A helical protein surface that mixes greasy side chains with charged ones poses an awkward chemical problem. A binder has to cover leucine, isoleucine and methionine without stranding the neighbouring aspartate and glutamates, which give up their water only at a cost. That was the situation facing an antibody Fv designed against an LXG domain-containing protein from Secundilactobacillus.

The target sequence: MKPNNMASYLPVLTQIIENTDKTGGEMNADFEQLRQAIDQDQVAGLGTETLTTIKATFQKGTDTYTQNLNQLQQASVPVRILGKHKQLVSAYRNYAEACQAMVNAIDPEQQTVDVEAFDTSEHEQENMMEKVTNAAQRIMATVM

The starting heavy and light chains: VH: EVKLLESGPGLVQPSQTLSLTCTVSGFKLSRYGMSWVRQPPGKGLEWIAAIDNDGDKYYNSALKSRLSINRDTSKSQVFLKMNSLQTEDTAIYFCTRSVLFLPPLYWGPGTMVTVSS VL: DIQMTQSPPSLSASLGDKVTITCQASQDISIFLAWYQQKPGKAPRQLIRYTNQLVLGTPSRFSGSGSGRDFSFSISNVASEDIASYYCLQYRSRYTFGAGTKLEIK

The predicted pose of the binder on its target:
């Protein structure tokens, strides 16, 4: 056994949480543009090129979240926090799935958004991110 | 895009109360820890106060009796008050954002506060 | 409260040198130490966290080591853009900055 599994785990946890935050921030302008268009019933007015770009931005971010989930699933987890880590993985999986549902709600070819699916995804992303943060906080409280 | 911007009075007199505001955008304030860090001219960095994502407040123990940190998450603002100002409180005041009490990664540009008669 | 003792207060180095800065904590802070760079008139920039983990965008010539109470930060192959002040920060319990080290190139 390596003498300090916690020392190898914590940087991975931190990097994933900070990468999740940075990735969300990179998408925020496109999200606000699309959210405004949805709220004003003007999605078609954005046009196919803009909607394609927004969908691609969201897909890239979702792919990053899926990579982060894989890293969490493959992490070397100290026994002390195994249960808390499983809760984190579960919440993060649900977050990544909600993000993919948002991507799937956008149809650039038809110049439409499935607004119910988009809104449900937005709510689920917010709820699951709260759970991810709380799970990470419980891990940190155990080790600090 | 994450943005933090400090605003304050610039010039204040000794014994007055300092009020600083950090206005943020690009993120939900309720999900992050926020801190104030100051730097007197030509000197080092000094952390002075923090408020975490749950709203719990932390203060530099040497300054605690004079400090109050608050936030209004609906207005995306963090506030710092410091009573009984002295000339030694002259500094650039930075607002910072962190996750899980990790070291701050995002910093505002700072606002200069001069305490002088 | 945790005190951080940083040394030296200033350094003068030639381009290409290796320089080392140290921080000592008044009590055990495990690995919870970060290093910041600050150029004149700018906000600090985080370079390293968890003692030795480079933040994304930090050049590989920067490194950190240590644990417990004794920590080191090194710049190999010092470049002109490295002229700055450097600060350690403990974050085990609240935040405490070291007093800083001003690096100059001669």
């Amino acid at each position: 056994m390596k003498p300090n599994n916690m020392a190898s785990y914590l940087p991975v946890l931190t990097q994933i949480i900070e990468n999740t935050d940075k990735t969300g921030g990179e998408m925020n302008a496109d999200f606000e543009q699309l959210r405004q268009a949805i709220d004003q019933d003007q999605v078609a007015g954005l046009g196919t090129e803009t909607l394609t770009t927004i969908k691609a931005t969201f897909q890239k971010g979702t792919d990053t979240y899926t990579q982060n989930l894989n890293q969490l699933q493959q992490a070397s987890v100290p026994v002390r926090i195994l249960g808390k880590h499983k809760q984190l993985v579960s919440a993060y999986r649900n977050y990544a799935e909600a993000c993919q549902a948002m991507v799937n709600a956008i149809d650039p070819e038809q110049q439409t958004v499935d607004v119910e699916a988009f809104d449900t995804s937005e709510h689920e992303q917010e709820n699951m991110m709260e759970k991810v943060t709380n799970a990470a906080q419980r891990i940190m409280a155990t080790v600090m | 895009e994450v943005k933090l911007l400090e605003s304050g009075p610039g010039l204040v007199q000794p014994s007055q109360t300092l009020s600083l505001t950090c206005t943020v955008s690009g993120f939900k304030l309720s999900r992050y820890g926020m801190s104030w860090v100051r730097q007197p001219p030509g000197k080092g960095l000094e952390w002075i106060a923090a408020i975490d994502n749950d709203g719990d407040k932390y203060y530099n123990s040497a300054l605690k009796s004079r400090l109050s940190i608050n936030r209004d998450t609906s207005k995306s603002q963090v506030f710092l008050k410091m009573n009984s100002l002295q000339t030694e409180d002259t500094a650039i005041y930075f607002c910072t954002r962190s996750v899980l009490f990790l070291p701050p990664l995002y910093w505002g540009p700072g606002t200069m506060v001069t305490v002088s008669s | 409260d945790i005190q951080m003792t940083q040394s030296p207060p200033s350094l003068s180095a030639s381009l290409g040198d290796k320089v080392t800065i140290t921080c000592q904590a008044s009590q055990d802070i495990s690995i919870f130490l970060a290093w910041y760079q600050q150029k004149p008139g700018k906000a600090p920039r985080q370079l390293i966290r968890y003692t030795n983990q480079l933040v994304l965008g930090t050049p590989s010539r920067f490194s950190g080591s240590g644990s417990g109470r004794d920590f080191s930060f090194s710049i190999s192959n010092v470049a002109s853009e490295d002229i700055a002040s450097y600060y350690c920060l403990q974050y085990r319990s609240r935040y405490t900055f070291g007093a800083g080290t001003k690096l100059e190139i001669k």

Every structure and every effect on binding here was computed, not measured. A script chose the edits and applied them to the current lead, meaning the best design up to that point. Residues are numbered sequentially along each chain, not by an antibody convention.

The first design changed heavy-chain arginine 97 to leucine, and it was predicted to bind the target more avidly than the starting antibody. At the base of CDR-H3, the arginine had formed a salt bridge with target Asp21. Leucine made no lasting contact with the target, but heavy-chain Arg31 took up a salt bridge to the same aspartate. The antibody may therefore have kept a partner for that acid while shedding a charge that was awkward to house at the foot of the loop. This design became the current lead.

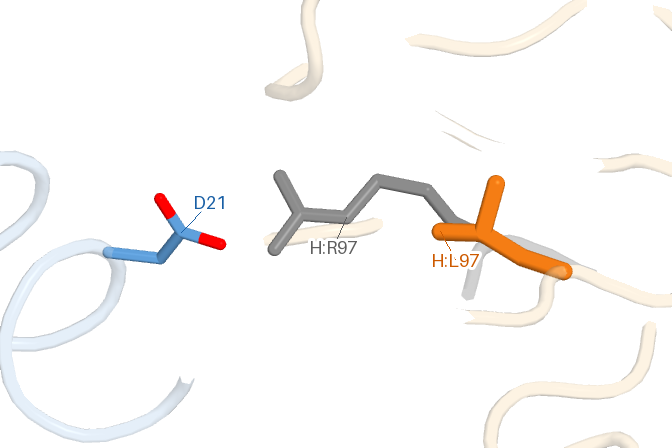
Heavy-chain arginine 97 to leucine, with the old side chain in gray, the new one in orange and target Asp21 in blue. Dashes in these pictures mark polar contacts in a single prediction; the text goes by what most predictions agree on, which may be fewer bonds.

The next design returned heavy-chain leucine 97 to arginine and changed light-chain phenylalanine 32 to glutamate. In the modelled complex, it bound far less favorably than the current lead. The phenylalanine, in CDR-L1, had rested against target Leu10 and Met144, whereas the variant could not be placed reliably on the target. Undoing the earlier gain or putting a charge beside those nonpolar residues could have been responsible, and the paired edits left that open.

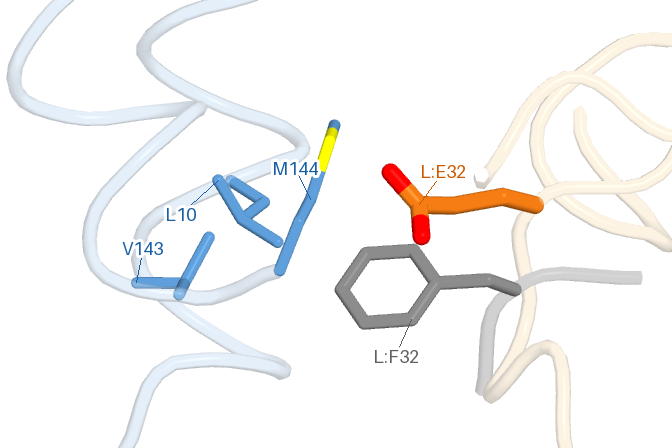
Light-chain phenylalanine 32 to glutamate, with target Leu10, Val143 and Met144.

After heavy-chain tyrosine 32 to proline and light-chain phenylalanine 32 to glycine, the binder showed a large loss in predicted affinity. The tyrosine, in CDR-H1, had both lain against target Asp21 and hydrogen-bonded to it. No convincing binding arrangement emerged without the two aromatic rings. Proline and glycine also alter the shapes a backbone prefers, so distorted loops may have compounded the loss of side chains.

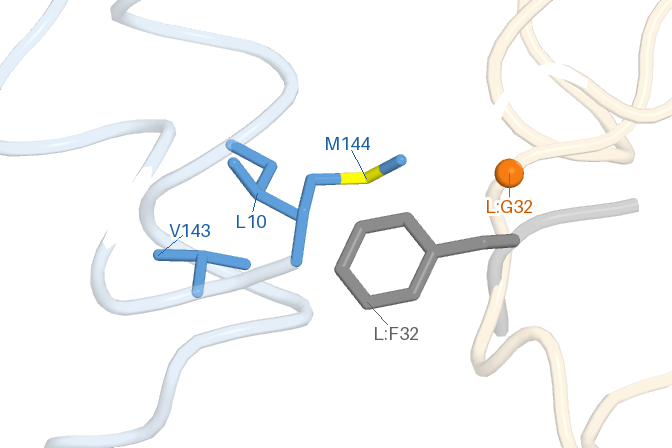
Light-chain phenylalanine 32 to glycine, with target Leu10, Val143 and Met144.

A design combining light-chain serine 30 to asparagine with light-chain phenylalanine 32 to glutamate showed improved computed binding. The serine had made no consistent contact, while the asparagine just brushed target Met144. The glutamate gave up target Leu10 but still leaned on Met144, perhaps through the nonpolar stem of its side chain.

The whole antibody also shifted. Heavy-chain Glu1 gained a backbone-to-backbone hydrogen bond with target Gly25, and heavy-chain Phe27 settled against target Gly24 and Gly25. Meanwhile, heavy-chain Arg31 let go of target Asp21 and Met129, and heavy-chain Asn53 lost its hydrogen bond to target Gln137. Neither edit could take sole credit, but the light-chain phenylalanine was evidently dispensable in this setting. Both edits were carried forward in the current lead.

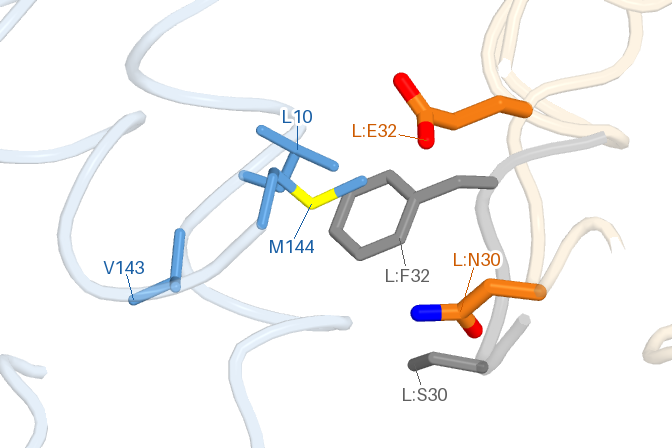
Light-chain serine 30 to asparagine and phenylalanine 32 to glutamate, with target Leu10, Val143 and Met144.

Changing light-chain asparagine 30 to aspartate and light-chain isoleucine 31 to valine made the modelled binder stick far less tightly. The original residues had only grazed target Met144 and Leu10, respectively, yet the variant had no dependable position on the target. Such light contacts explained little, though a second negative charge near light-chain Glu32 might have unsettled CDR-L1.

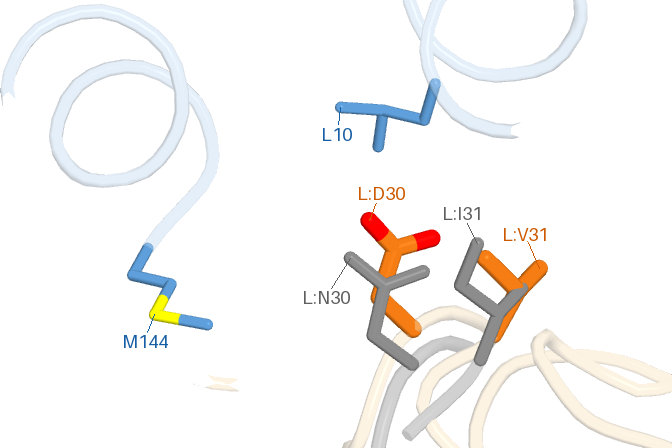
Light-chain asparagine 30 to aspartate and isoleucine 31 to valine, with target Leu10 and Met144.

The binder with heavy-chain phenylalanine 101 to leucine and light-chain leucine 56 to lysine was expected to bind much less avidly than the current lead. The CDR-H3 phenylalanine had spanned target Leu13, Thr14, Ala136 and Met140, a largely nonpolar patch well suited to a broad ring. The CDR-L2 leucine had touched target Lys22 and made a backbone hydrogen bond with target Glu18. The variant's placement was uncertain, but a smaller side chain could have underfilled the patch, and lysine beside lysine could have added repulsion.

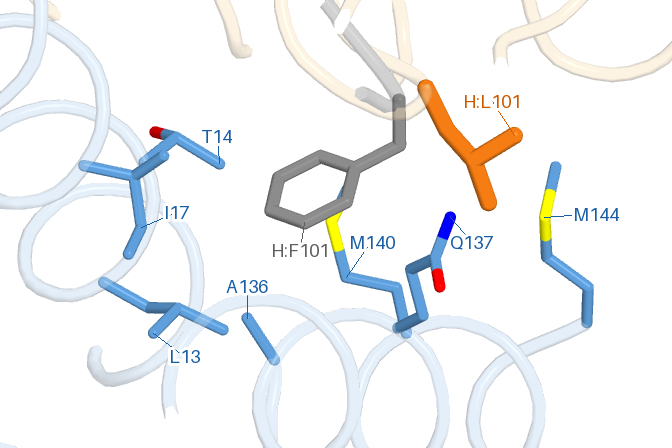
Heavy-chain phenylalanine 101 to leucine, with target residues including Leu13, Thr14, Ile17, Ala136 and Met140.

Another design paired heavy-chain tyrosine 106 to glutamine with light-chain asparagine 30 to aspartate, and in the calculations it bound far less favorably. The tyrosine, in CDR-H3, had pressed against target Asp21 and hydrogen-bonded to it; no trustworthy complex was found after the edits. Glutamine can form hydrogen bonds but lacks tyrosine's reach and flat surface. However, the light-chain aspartate had also appeared in an earlier setback and might have contributed to both.

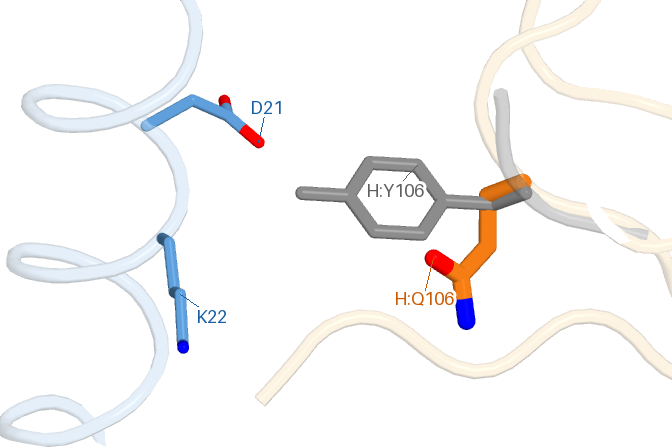
Heavy-chain tyrosine 106 to glutamine, overlaid on the earlier design's pose, with target Asp21 and Lys22.

With heavy-chain arginine 31 to alanine and heavy-chain phenylalanine 101 to leucine, predicted affinity fell steeply relative to the current lead. By then the arginine had only a glancing contact with target Thr133, while the phenylalanine was closely surrounded by the target. The variant found no settled fit. Suspicion fell on the lost ring, since both designs with leucine there fared badly, although that edit was never tested alone.

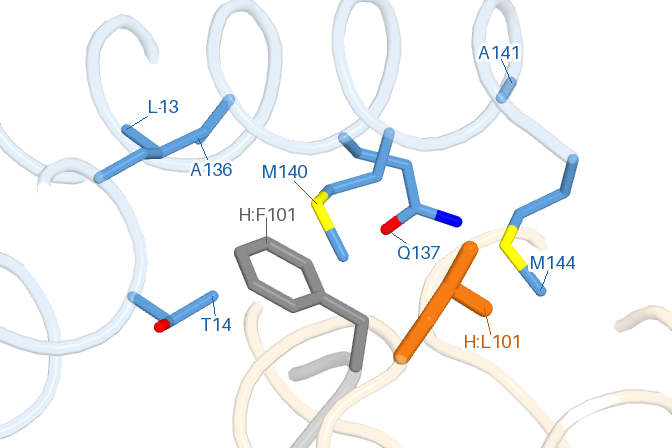
Heavy-chain phenylalanine 101 to leucine, with target residues including Leu13, Thr14, Ala136, Gln137 and Met140.

The design with light-chain leucine 54 to arginine showed sharply reduced binding in the prediction. This CDR-L2 leucine had no regular contact with the target, and the arginine variant could not be confidently positioned, so contacts offered no explanation. One possibility is that the leucine supported the loop whose neighbouring residues did meet the target.

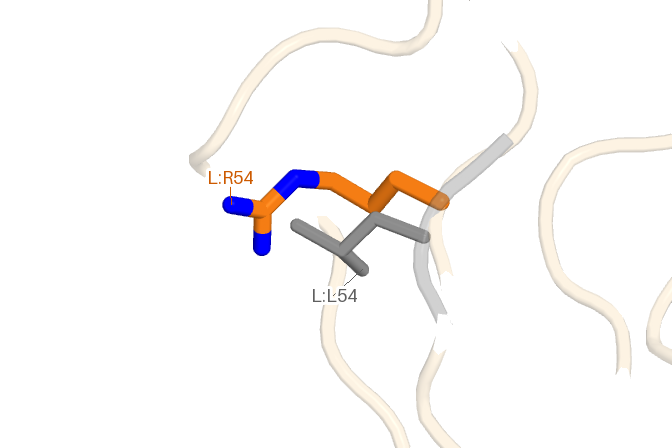
Light-chain leucine 54 to arginine, with no target residue near enough to be drawn.

Together, light-chain glutamine 53 to aspartate and light-chain serine 93 to aspartate were predicted to loosen the binder's grip greatly. The glutamine had sat against target Pro11 and hydrogen-bonded to target Thr14, while the CDR-L3 serine had no stable partner on the target. The new contacts could not be established. Aspartate may have been too short to replace glutamine, and extra negative charge may have suited this acidic target poorly.

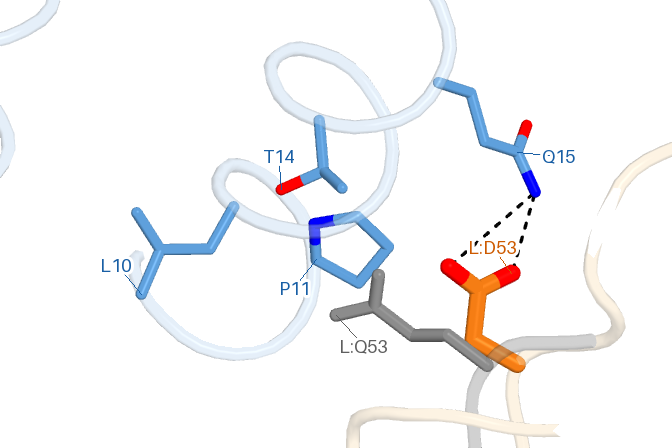
Light-chain glutamine 53 to aspartate, with target Leu10, Pro11, Thr14 and Gln15.

The binder with heavy-chain leucine 102 to isoleucine and light-chain valine 55 to proline was expected to bind more avidly than the current lead. In CDR-H3, the leucine had contacted target Thr14 and Glu18, whereas isoleucine lay against target Ile17 and Glu18. Branching closer to the backbone may have helped it meet that more hydrophobic partner. The proline, like the valine before it, only skimmed target Glu18, but neighbouring light-chain Leu56 gained contact with target Gln15, possibly because proline restrained CDR-L2. Their contributions could not be separated, and both edits joined the current lead.

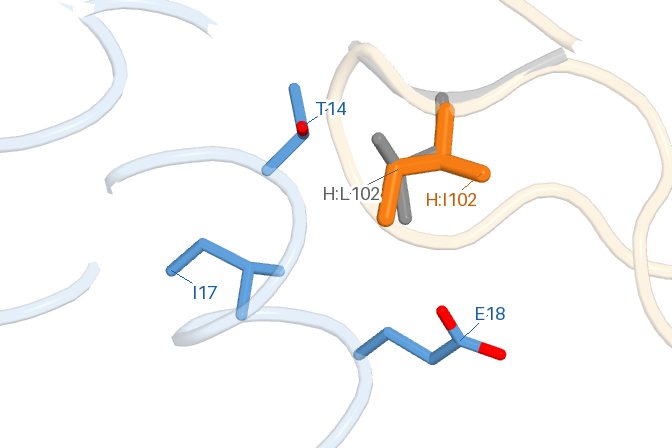
Heavy-chain leucine 102 to isoleucine, with target Thr14, Ile17 and Glu18.

On that background, light-chain leucine 54 to arginine plus light-chain serine 93 to asparagine gave a design that bound far less favorably when modelled. Neither original residue had held on to the target, and the variant yielded no reliable complex. The contacts again gave no reason, but the arginine was the likelier cause, having been harmful alone in the previous lead.

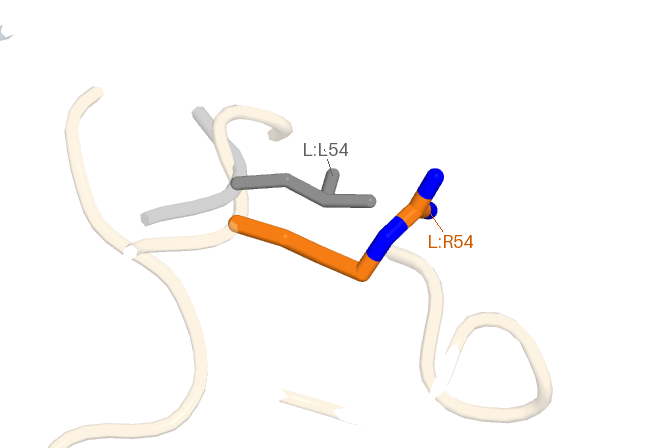
Light-chain leucine 54 to arginine, with no target residue within drawing distance.

After the single edit of heavy-chain leucine 97 to arginine, the binder showed a large loss in computed affinity. The leucine still had no persistent target contact, and restoring arginine left the antibody without a clear binding position. This supported the idea that leucine helped indirectly, perhaps by fitting better beneath CDR-H3, and that the original salt bridge had not been worth its cost.

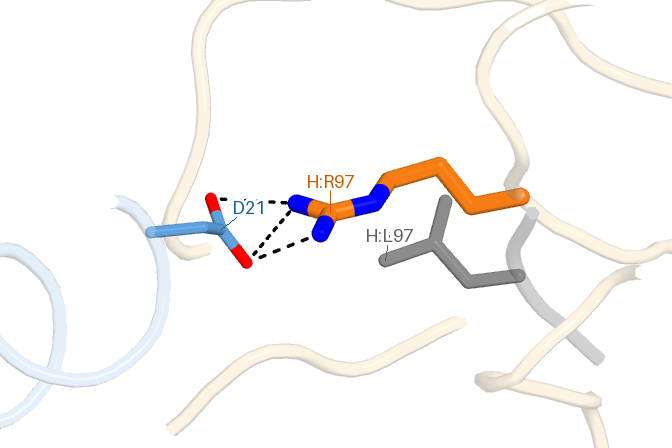
Heavy-chain leucine 97 to arginine, with target Asp21.

Changing light-chain arginine 92 to isoleucine left the binder predicted to stick about as tightly as before. The CDR-L3 arginine had only just reached target Met144, and isoleucine made no sustained contact, consistent with a peripheral position that contributed little. The edit was not kept.

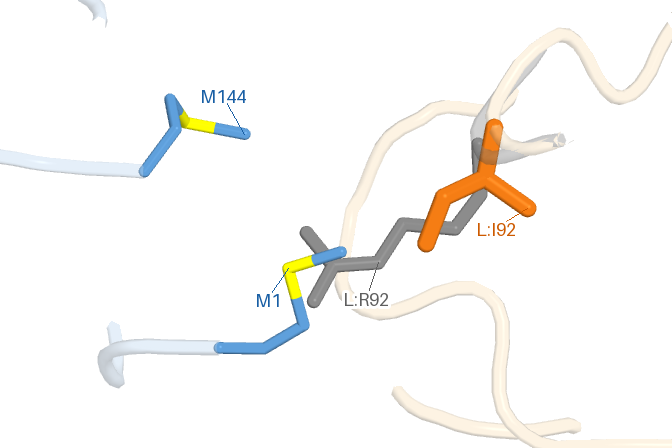
Light-chain arginine 92 to isoleucine, with target Met1 and Met144.

The best design overall was therefore the eleventh, carrying heavy-chain Leu97 and Ile102 with light-chain Asn30, Glu32 and Pro55. Its predicted binding was far better than the starting antibody's, and its interface was modelled with confidence.

Its sequences: VH: EVKLLESGPGLVQPSQTLSLTCTVSGFKLSRYGMSWVRQPPGKGLEWIAAIDNDGDKYYNSALKSRLSINRDTSKSQVFLKMNSLQTEDTAIYFCTLSVLFIPPLYWGPGTMVTVSS VL: DIQMTQSPPSLSASLGDKVTITCQASQDINIELAWYQQKPGKAPRQLIRYTNQLPLGTPSRFSGSGSGRDFSFSISNVASEDIASYYCLQYRSRYTFGAGTKLEIK

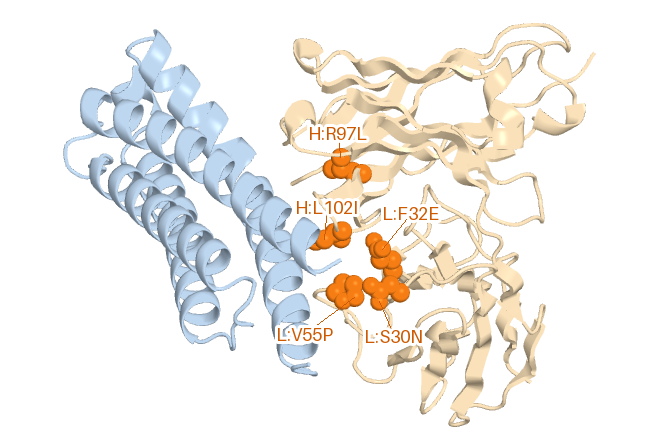
The whole final complex, with the target in pale blue, the binder in pale orange and side chains that differ from the start as orange spheres.

For this target, the predictions favored a hydrophobic CDR-H3 with polar partners around it. Heavy-chain Leu100, Phe101 and Ile102 gathered around target Ile17, with the aromatic ring also covering target Leu13, Thr14, Ala136 and Met140. Target Asp21 was served by heavy-chain Tyr32 and Tyr106, each offering both packing and a hydrogen bond. Positive charge found its place at heavy-chain Lys28, paired with target Glu126, and light-chain Arg49, paired with target Glu18. Along the target helix from Leu10 to Asn19, the light chain supplied an aromatic Tyr50, a hydrogen-bonding Gln53 and a nonpolar Leu56. Several of these roles rested on the modelled structure alone.

The clearest things to avoid were arginine at heavy-chain 97 and light-chain 54, where leucine was favored despite making no steady contact with the target. More tentatively, because the edits came in pairs, the predictions argued for keeping the rings at heavy-chain 32, 101 and 106 and against aspartate at light-chain 30 or 53. They left more freedom near target Met144, where light-chain 92 accepted isoleucine and light-chain 32 accepted glutamate in the company of light-chain Asn30 and heavy-chain Leu97.